Biochemist: The target is an HTH MarR-type domain-containing protein from Thiotrichaceae, and the binder is a 63-residue minibinder.

Target sequence: MPTKPNRKPEIGISSIEADIFKQANQYSDETLAEINQLLMIWGMTALQHSALRVIYVHDKEDVGLPSGEIGKHLITRVPDVTRLLDRMAEKKWLIRERDKNNRRVVRTRLTKIGIELVESTHSSLVKLEQDRLAHMTDREKAELKRLLELAVNHQAD

Starting binder: SLDEPFREFLKVPKAIADNGIKLSQELIRQAQEFLKKLVNGTISPEEAKEFIKRFVEKVKAEQ

Here is the predicted structure of the unmutated complex.
């Protein structure tokens, strides 16, 4: 007859660091869910939108970005950036081509469709993000931004 | 070409989002399928324009 181990009471004590992590996670998860729901009618996920926006912003010359560069700009760790981009190319939102001078490099650029999707979704996403924090003052938002940047860059200096 | 119907249809999801309109899952599915046809060229421009008109009517009817 197996006995249940006694539970250690110290495991029920939460630190301020753990609380901060839980609250940041909750905000991120809830906002991401709303973004995904908003984008559904465009047939797009938040991750796909992020990839399109990265290319839109950083490939102004329309020469294509290497897959590694796209991955670096994505805030969320993506285990398989190549698979993400290949699926978006199947939707004709982007074009993936090997670099003429270095066959190991695959460059990804937006199609006209991809550009129009980014431009079509932009204002609606800005409004959603603003509405999520509309209860906060500009000063409170600036301080939250500063503190999050400090927390994210704990190894930078 | 399908460029004009595509740009015209992209105004619809933008308007839906901006006005806080909730769509049934069926209408969302129809919009997604229509976008695939536009991108893949498996619908004529005339059919695409007719779909947009009917889709807008369906959205209004659900309101």
């Amino acid at each position: 007859m197996p006995t249940k181990p006694n539970r250690k009471p110290e495991i029920g004590i939460s630190s301020i660091e753990a609380d901060i992590f839980k609250q940041a996670n909750q905000y991120s998860d809830e906002t991401l869910a709303e973004i995904n729901q908003l984008l559904m009618i465009w047939g797009m996920t938040a991750l796909q939108h992020s990839a399109l926006r990265v290319i839109y912003v950083h490939d102004k010359e329309d020469v294509g970005l290497p897959s590694g560069e796209i991955g670096k700009h994505l805030i969320t760790r993506v285990p398989d950036v190549t698979r993400l981009l290949d699926r978006m190319a199947e939707k004709k939102w982007l074009i993936r081509e090997r670099d003429k001078n270095n066959r190991r490099v695959v460059r990804t650029r937006l199609t006209k469709i991809g550009i129009e999707l980014v431009e079509s979704t932009h204002s609606s996403l800005v409004k959603l993000e603003q509405d999520r924090l509309a209860h906060m003052t500009d000063r409170e938002k600036a301080e939250l931004k500063r503190l999050l940047e400090l927390a994210v860059n704990h190894q930078a200096d | 070409s399908l460029d004009e119907p595509f740009r015209e249809f992209l105004k619809v999801p933008k308007a839906i989002a901006d006005n806080g309109i909730k769509l049934s899952q069926e209408l969302i599915r129809q919009a997604q399928e229509f976008l695939k046809k536009l991108v893949n060229g498996t619908i004529s421009p005339e059919e695409a324009k007719e779909f947009i008109k009917r889709f807008v009517e369906k959205v209004k009817a659900e309101q």

Where do they meet?

Structural biologist: The site is mostly helical, taking in target residues Q37 to G43, K91 and K92, and a stretch from K112 to S124. The binder faces it with its first two helices and the loop between them. All structures and outcomes here are computed predictions, not measurements.

Biochemist: Does F6Y/D18L, in binder helix 1, compromise recognition of the target?

Structural biologist: Yes, predicted recognition is badly compromised. F6 lay against target I113, E116 and L117; tyrosine keeps I113 but hydrogen-bonds to W93 and the K91 backbone. L18 trades aspartate's hydrogen bond to target S124 for contact with S123, and the salt bridges from binder D3 and R7 disappear. Either swap could be responsible, and the starting design remains the running best.

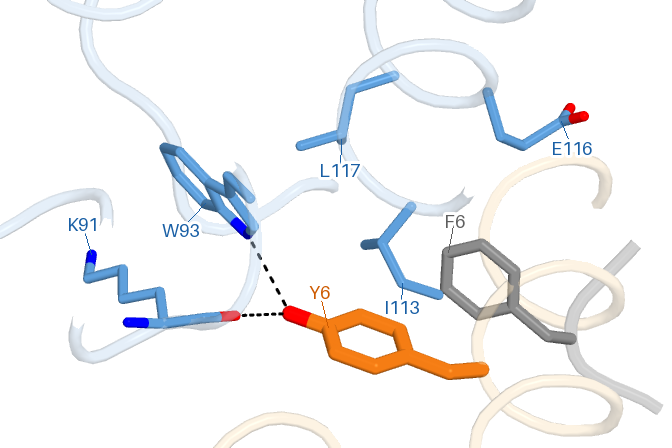
F6Y near target K91, W93, I113, E116 and L117, with the old side chain gray, the new one orange and target residues blue. Dashes in these pictures mark polar contacts in a single prediction; a bond that most other predictions lack is treated as absent in the text.

Biochemist: Estimate whether P5E/A31S improves, impairs or maintains binding.

Structural biologist: It likely improves binding, and both swaps enter the running best. Position 5, in helix 1, has no stable target contact either way. In helix 2, A31 rested against target I41, whereas serine hydrogen-bonds to that residue's backbone. The new bond is a plausible cause, but glutamate might also suit the helix better than proline.

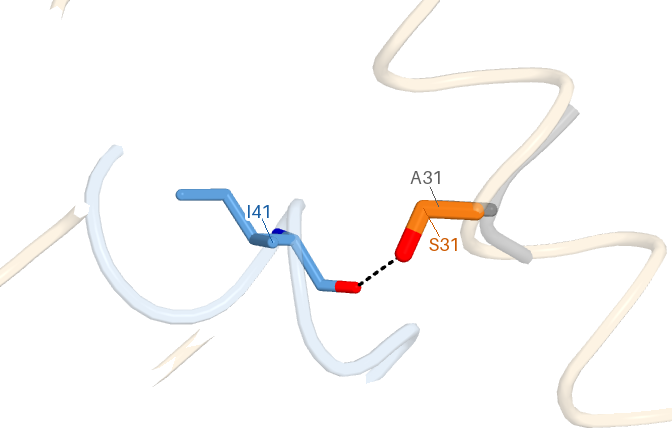
A31S beside target I41.

Biochemist: Suppose someone swapped in A17G/L23V. Would that be an upgrade?

Structural biologist: No, a large predicted downgrade. In helix 1, A17 touched target L38 and W42, and glycine loses both. In the loop, V23 reaches target Q37 and I41, where L23 had no lasting contact. The binder shifts, bringing its F9 against target I41 and W42 and breaking its D3 salt bridge. Glycine may loosen the helix, though the swaps aren't separated.

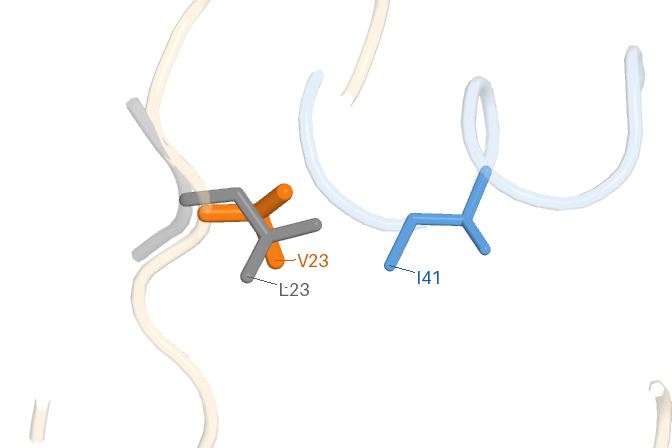
L23V near target I41, with the old binder laid onto the new pose.

Biochemist: Is I28E/V39I, in helix 2, expected to increase affinity?

Structural biologist: No, a decrease is expected. E28 gives up isoleucine's contact with target M40 for a hydrogen bond to Q37, while I39 meets target K92 and I113 as valine did. Losing nonpolar cover on M40 could be the cost, as could extra bulk at 39.

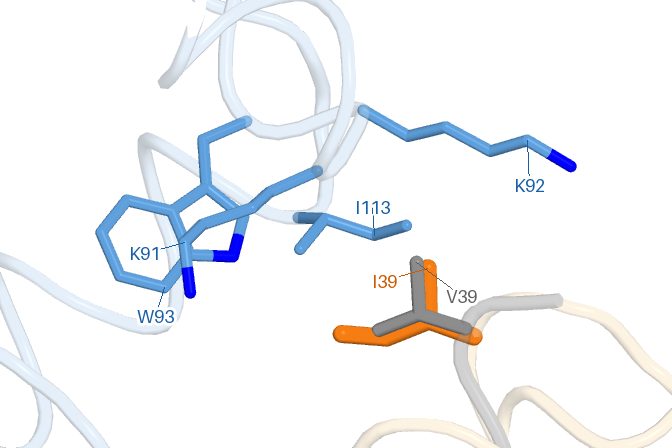
V39I among target K91, K92, W93 and I113.

Biochemist: I'm curious whether D3P/V39L leaves the target bound more firmly than the running best does.

Structural biologist: No, much less firmly in the prediction. Proline removes D3's salt bridge to target K112. L39 keeps target I113 and makes a backbone hydrogen bond with K92. Binder L2 gains target I113, but binder F6 loses target E116 and binder A17 loses target W42, suggesting that the pair unsettles helix 1.

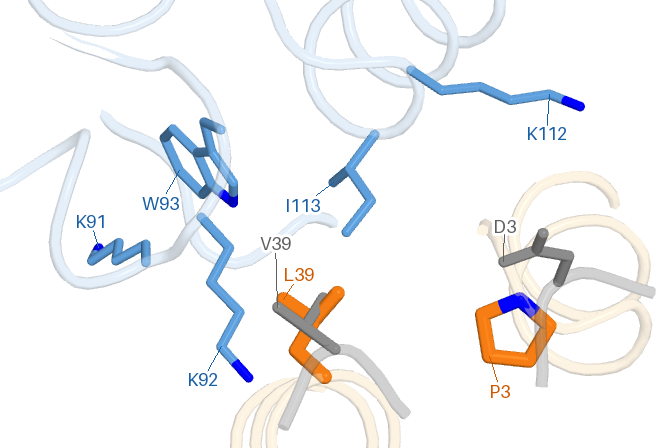
V39L and D3P with target K91, K92, W93, K112 and I113.

Biochemist: Does I28V compromise recognition?

Structural biologist: No, predicted recognition is essentially unaffected. Valine still reaches target M40, so a smaller branched, nonpolar side chain seems sufficient. With no clear gain, the running best keeps I28.

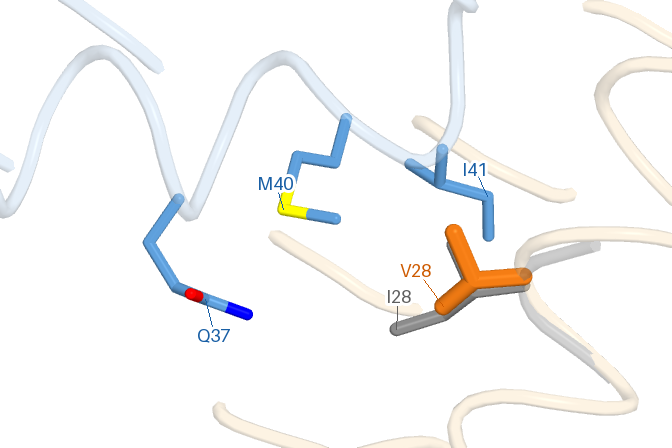
I28V near target Q37, M40 and I41.

Biochemist: Would you estimate that F6P improves, impairs or maintains binding?

Structural biologist: It likely impairs binding severely, and the binder can't be placed reliably. Proline removes the ring that spanned target I113, E116 and L117, and it lacks the backbone NH used in helical hydrogen bonding. Both could matter.

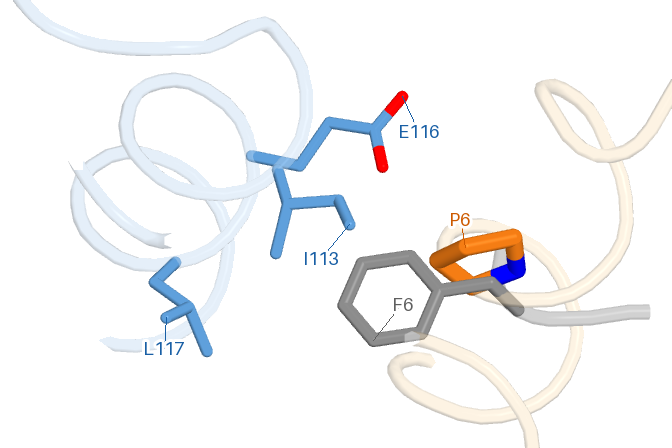
F6P beside target I113, E116 and L117.

Biochemist: Would Q32I/L35Y, in helix 2, be an upgrade?

Structural biologist: No, a steep downgrade is predicted. Q32 hydrogen-bonded to the target M40 backbone and lay against G43; isoleucine loses the bond and only grazes G43. Y35 meets target W42 as leucine did, but binder L10, D18 and S31 lose their hydrogen bonds to the target. The missing amide or the bulkier ring may disturb the fit.

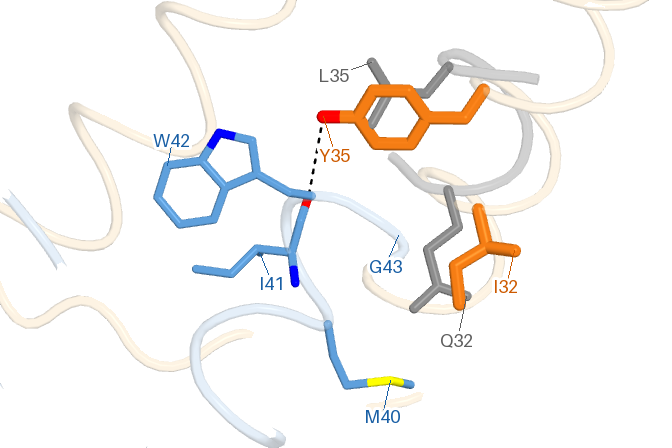
L35Y and Q32I with target M40, I41, W42 and G43.

Biochemist: Is N40D expected to raise affinity?

Structural biologist: No, little change is expected, and N40 stays. A negative charge near target K92 sounds useful, but both side chains merely brush that lysine from helix 2, probably too loosely for charge to matter.

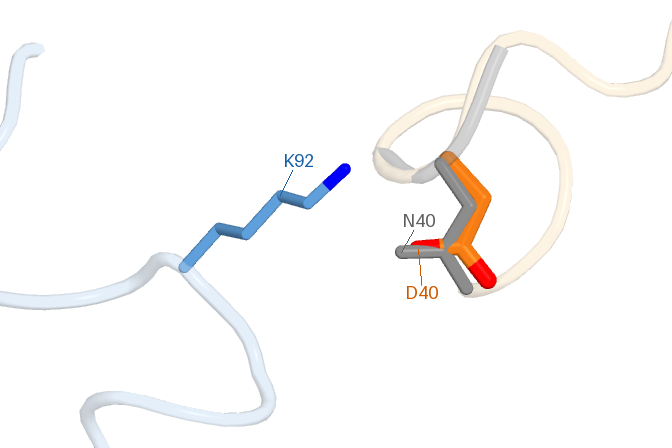
N40D near target K92.

Biochemist: Does F6L leave the target held more firmly than the running best does?

Structural biologist: No, the modelled hold is less firm. Leucine retains target I113 but loses E116 and L117. Being nonpolar apparently isn't enough here; the breadth of phenylalanine's ring seems to count.

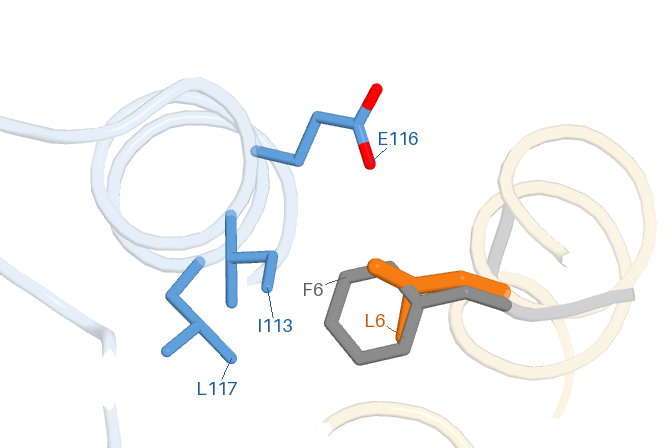
F6L beside target I113, E116 and L117.

Biochemist: Is recognition compromised by D3H?

Structural biologist: No, it is predicted to be about the same, so D3 stays. Histidine gives up the salt bridge with target K112, but rests against K112 and E116 and hydrogen-bonds to E116. Those contacts may compensate, which suggests the bridge is replaceable.

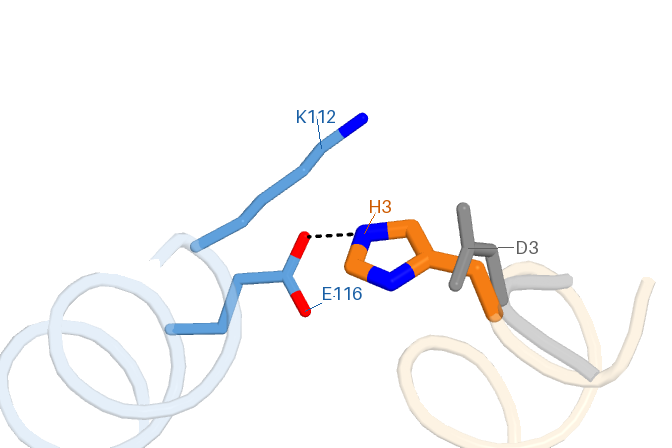
D3H with target K112 and E116.

Biochemist: What is your estimate for binding with K14E/Q32R?

Structural biologist: Likely much impaired, with no dependable placement of the binder. K14, in helix 1, only skimmed target W42, S120, S123 and S124, while Q32 bonded to the target M40 backbone. Reversing the charge at 14 or putting a long cation at 32 could be disruptive, but contacts can't tell us which.

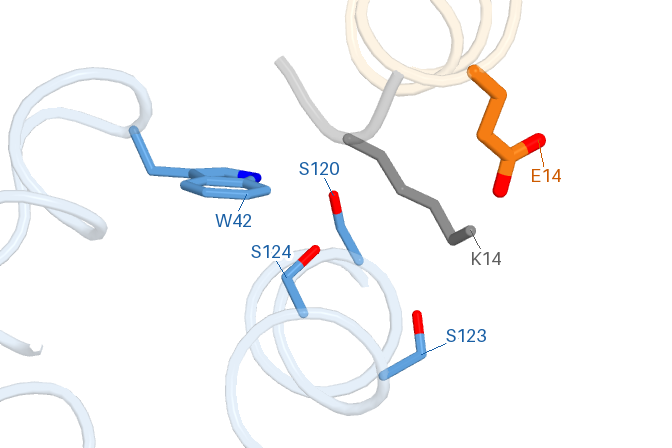
K14E near target W42, S120, S123 and S124, with the variant laid onto the earlier design's pose.

Biochemist: Suppose we take L10Q, in helix 1. Is that an upgrade?

Structural biologist: No, a major downgrade in the model. L10 nestled against target E116 and S120, with a backbone hydrogen bond to S120. Glutamine hydrogen-bonds to target W42 and S120 but loses E116. The polar bonds probably don't repay the cost of taking an amide out of water and losing leucine's nonpolar surface.

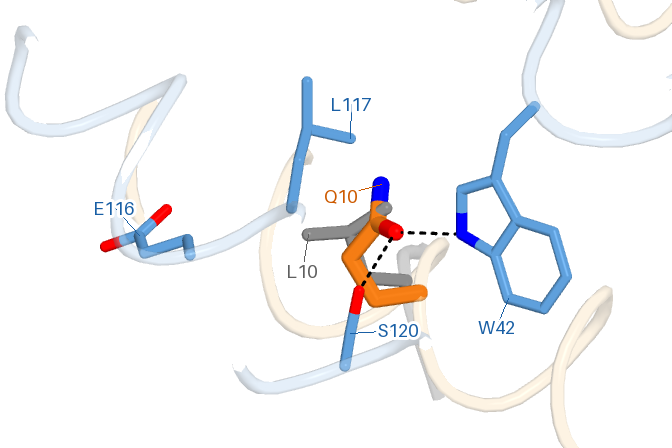
L10Q among target W42, E116, L117 and S120.

Biochemist: Should we expect higher affinity from L10A/I28L?

Structural biologist: No, a large decrease is expected, and no trustworthy binding arrangement emerges. Alanine probably leaves a gap where leucine met target E116 and S120. However, L28 also changes the shape facing target M40, so I can't blame alanine alone.

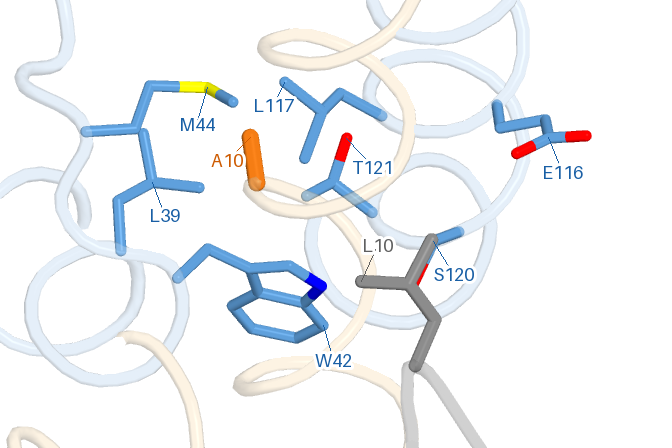
L10A near target W42, E116, L117 and S120, with the variant laid onto the earlier design's pose.

Biochemist: I'd like to know whether P13V/L35D binds more firmly than the running best.

Structural biologist: No, far less firmly, as computed. V13, in helix 1, keeps proline's contacts with target I41 and W42. D35 hardly reaches target W42, which leucine covered, and the binder's D3 salt bridge and F6 contact with target E116 go too. A short, charged side chain seems a poor partner for tryptophan, though valine may contribute.

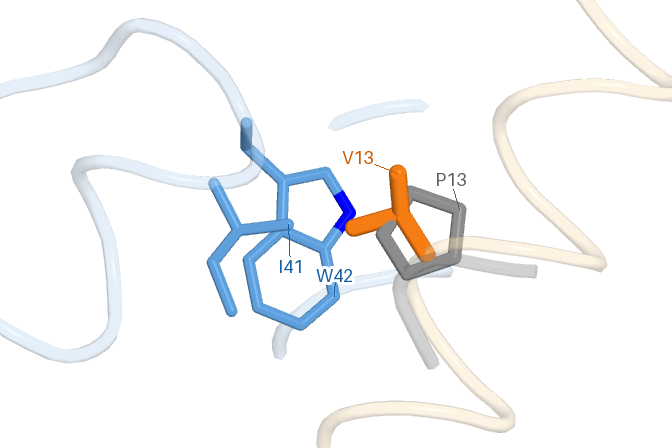
P13V beside target I41 and W42.

Biochemist: Does K14Q/V39S compromise recognition?

Structural biologist: Yes, heavily, in the prediction. Q14 stays at the margin of the interface, much like lysine. S39 exchanges valine's contacts with target K92 and I113 for a hydrogen bond to the K91 backbone. That lost packing is the more visible explanation, but removing the charge at 14 could matter too.

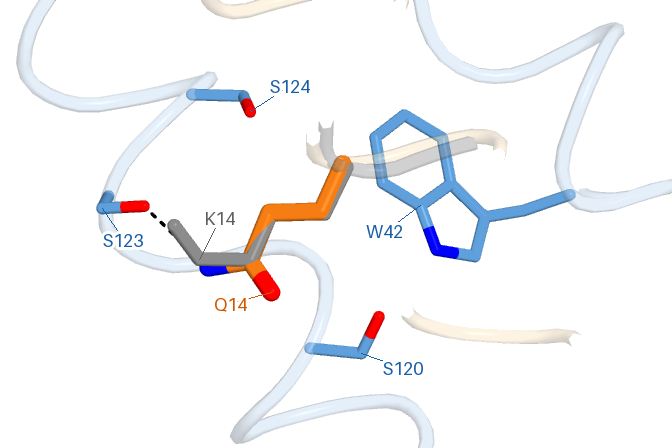
K14Q near target W42, S120, S123 and S124.

Biochemist: Estimate the effect of L10M/L35Q on binding.

Structural biologist: It likely impairs binding. M10 keeps target E116 and S120 and adds W42. Q35 still lies against target W42 and gains a hydrogen bond to the I41 backbone. Meanwhile binder R7 loses its salt bridge with target E116. That loss, or the added polarity beside tryptophan, may outweigh the new contacts.

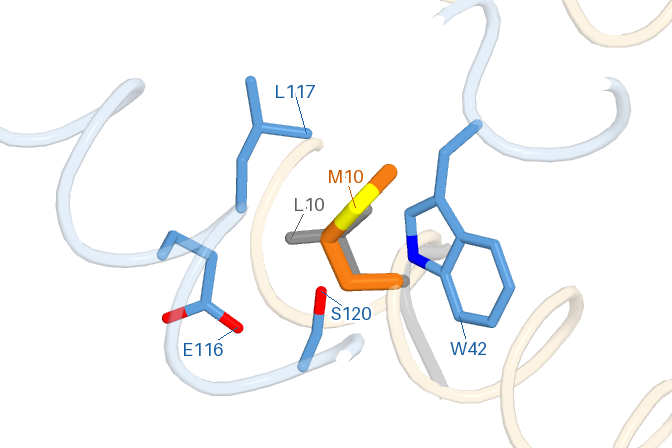
L10M among target W42, E116, L117 and S120.

Biochemist: If someone swapped in D18N/L35K, would that be an upgrade?

Structural biologist: No, a severe predicted downgrade, with the binder's position left uncertain. D18 hydrogen-bonded to target S124, which asparagine could in principle also do. Lysine brings charge to where leucine covered target W42, making it my stronger suspect, though neither swap appears alone.

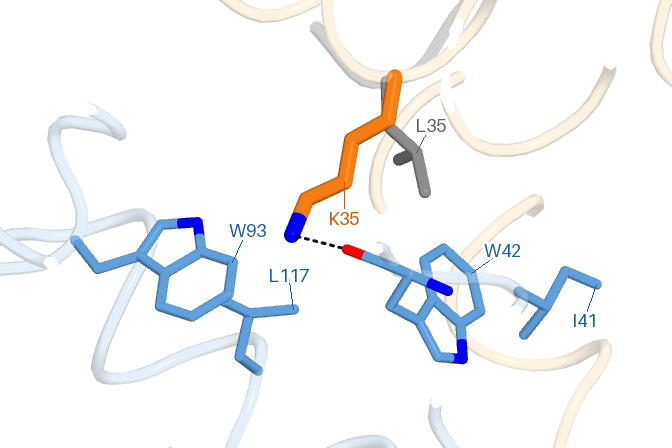
L35K near target I41, W42, W93 and L117.

Biochemist: Is P13L expected to increase affinity?

Structural biologist: Yes, an increase is expected, and it joins the running best. Leucine contacts target I41 and W42 just as proline did, and binder L10 loses its backbone hydrogen bond to target S120, so the contacts alone don't explain the gain. Leucine may fill the space better or make helix 1 more regular.

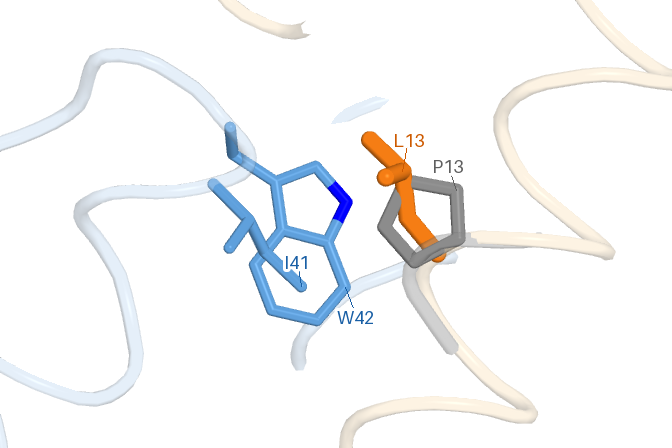
P13L beside target I41 and W42.

Biochemist: Which design is best overall?

Structural biologist: The one carrying P5E/P13L/A31S. Its predicted binding is far better than the starting design's, and its interface is modelled with confidence.

Final binder: SLDEEFREFLKVLKAIADNGIKLSQELIRQSQEFLKKLVNGTISPEEAKEFIKRFVEKVKAEQ

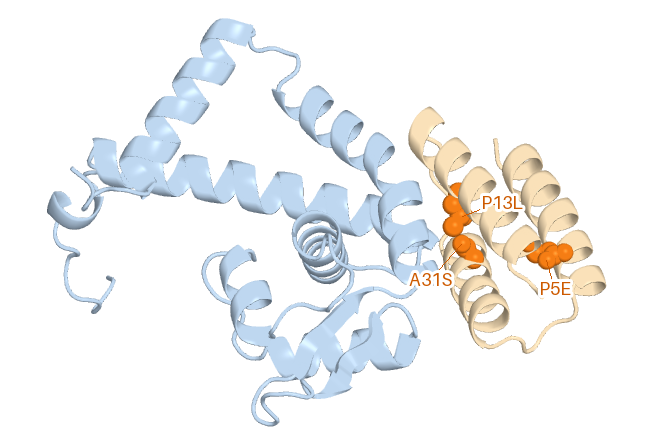
The whole final complex, with the target pale blue, the binder pale orange and the side chains that differ from the start as orange spheres.

Biochemist: So what does this target want from a binder?

Structural biologist: The predictions favor nonpolar cover over two patches. For target I113, E116, L117 and S120, they favor phenylalanine at binder position 6 and leucine at 10, both supported by single swaps. For target I41 and W42, they favor leucine at binder 13 and, on evidence from paired swaps, leucine at 35 and alanine at 17. Binder 28 takes isoleucine or valine against target M40, and valine at binder 39 appears to suit target K92 and I113.

Around those patches, the favored design hydrogen-bonds binder S31 and Q32 to the target backbone and D18 to target S124, and pairs binder R7 with target E116, though none of these is isolated. Binder 3 accepts aspartate or histidine, and 40 asparagine or aspartate.

The predictions argue against proline or leucine at binder 6 and glutamine at 10, and more tentatively against glycine at 17 and charged or polar side chains at 28, 35 and 39. Above all, they disfavor giving up nonpolar packing for an extra hydrogen bond in the main patches.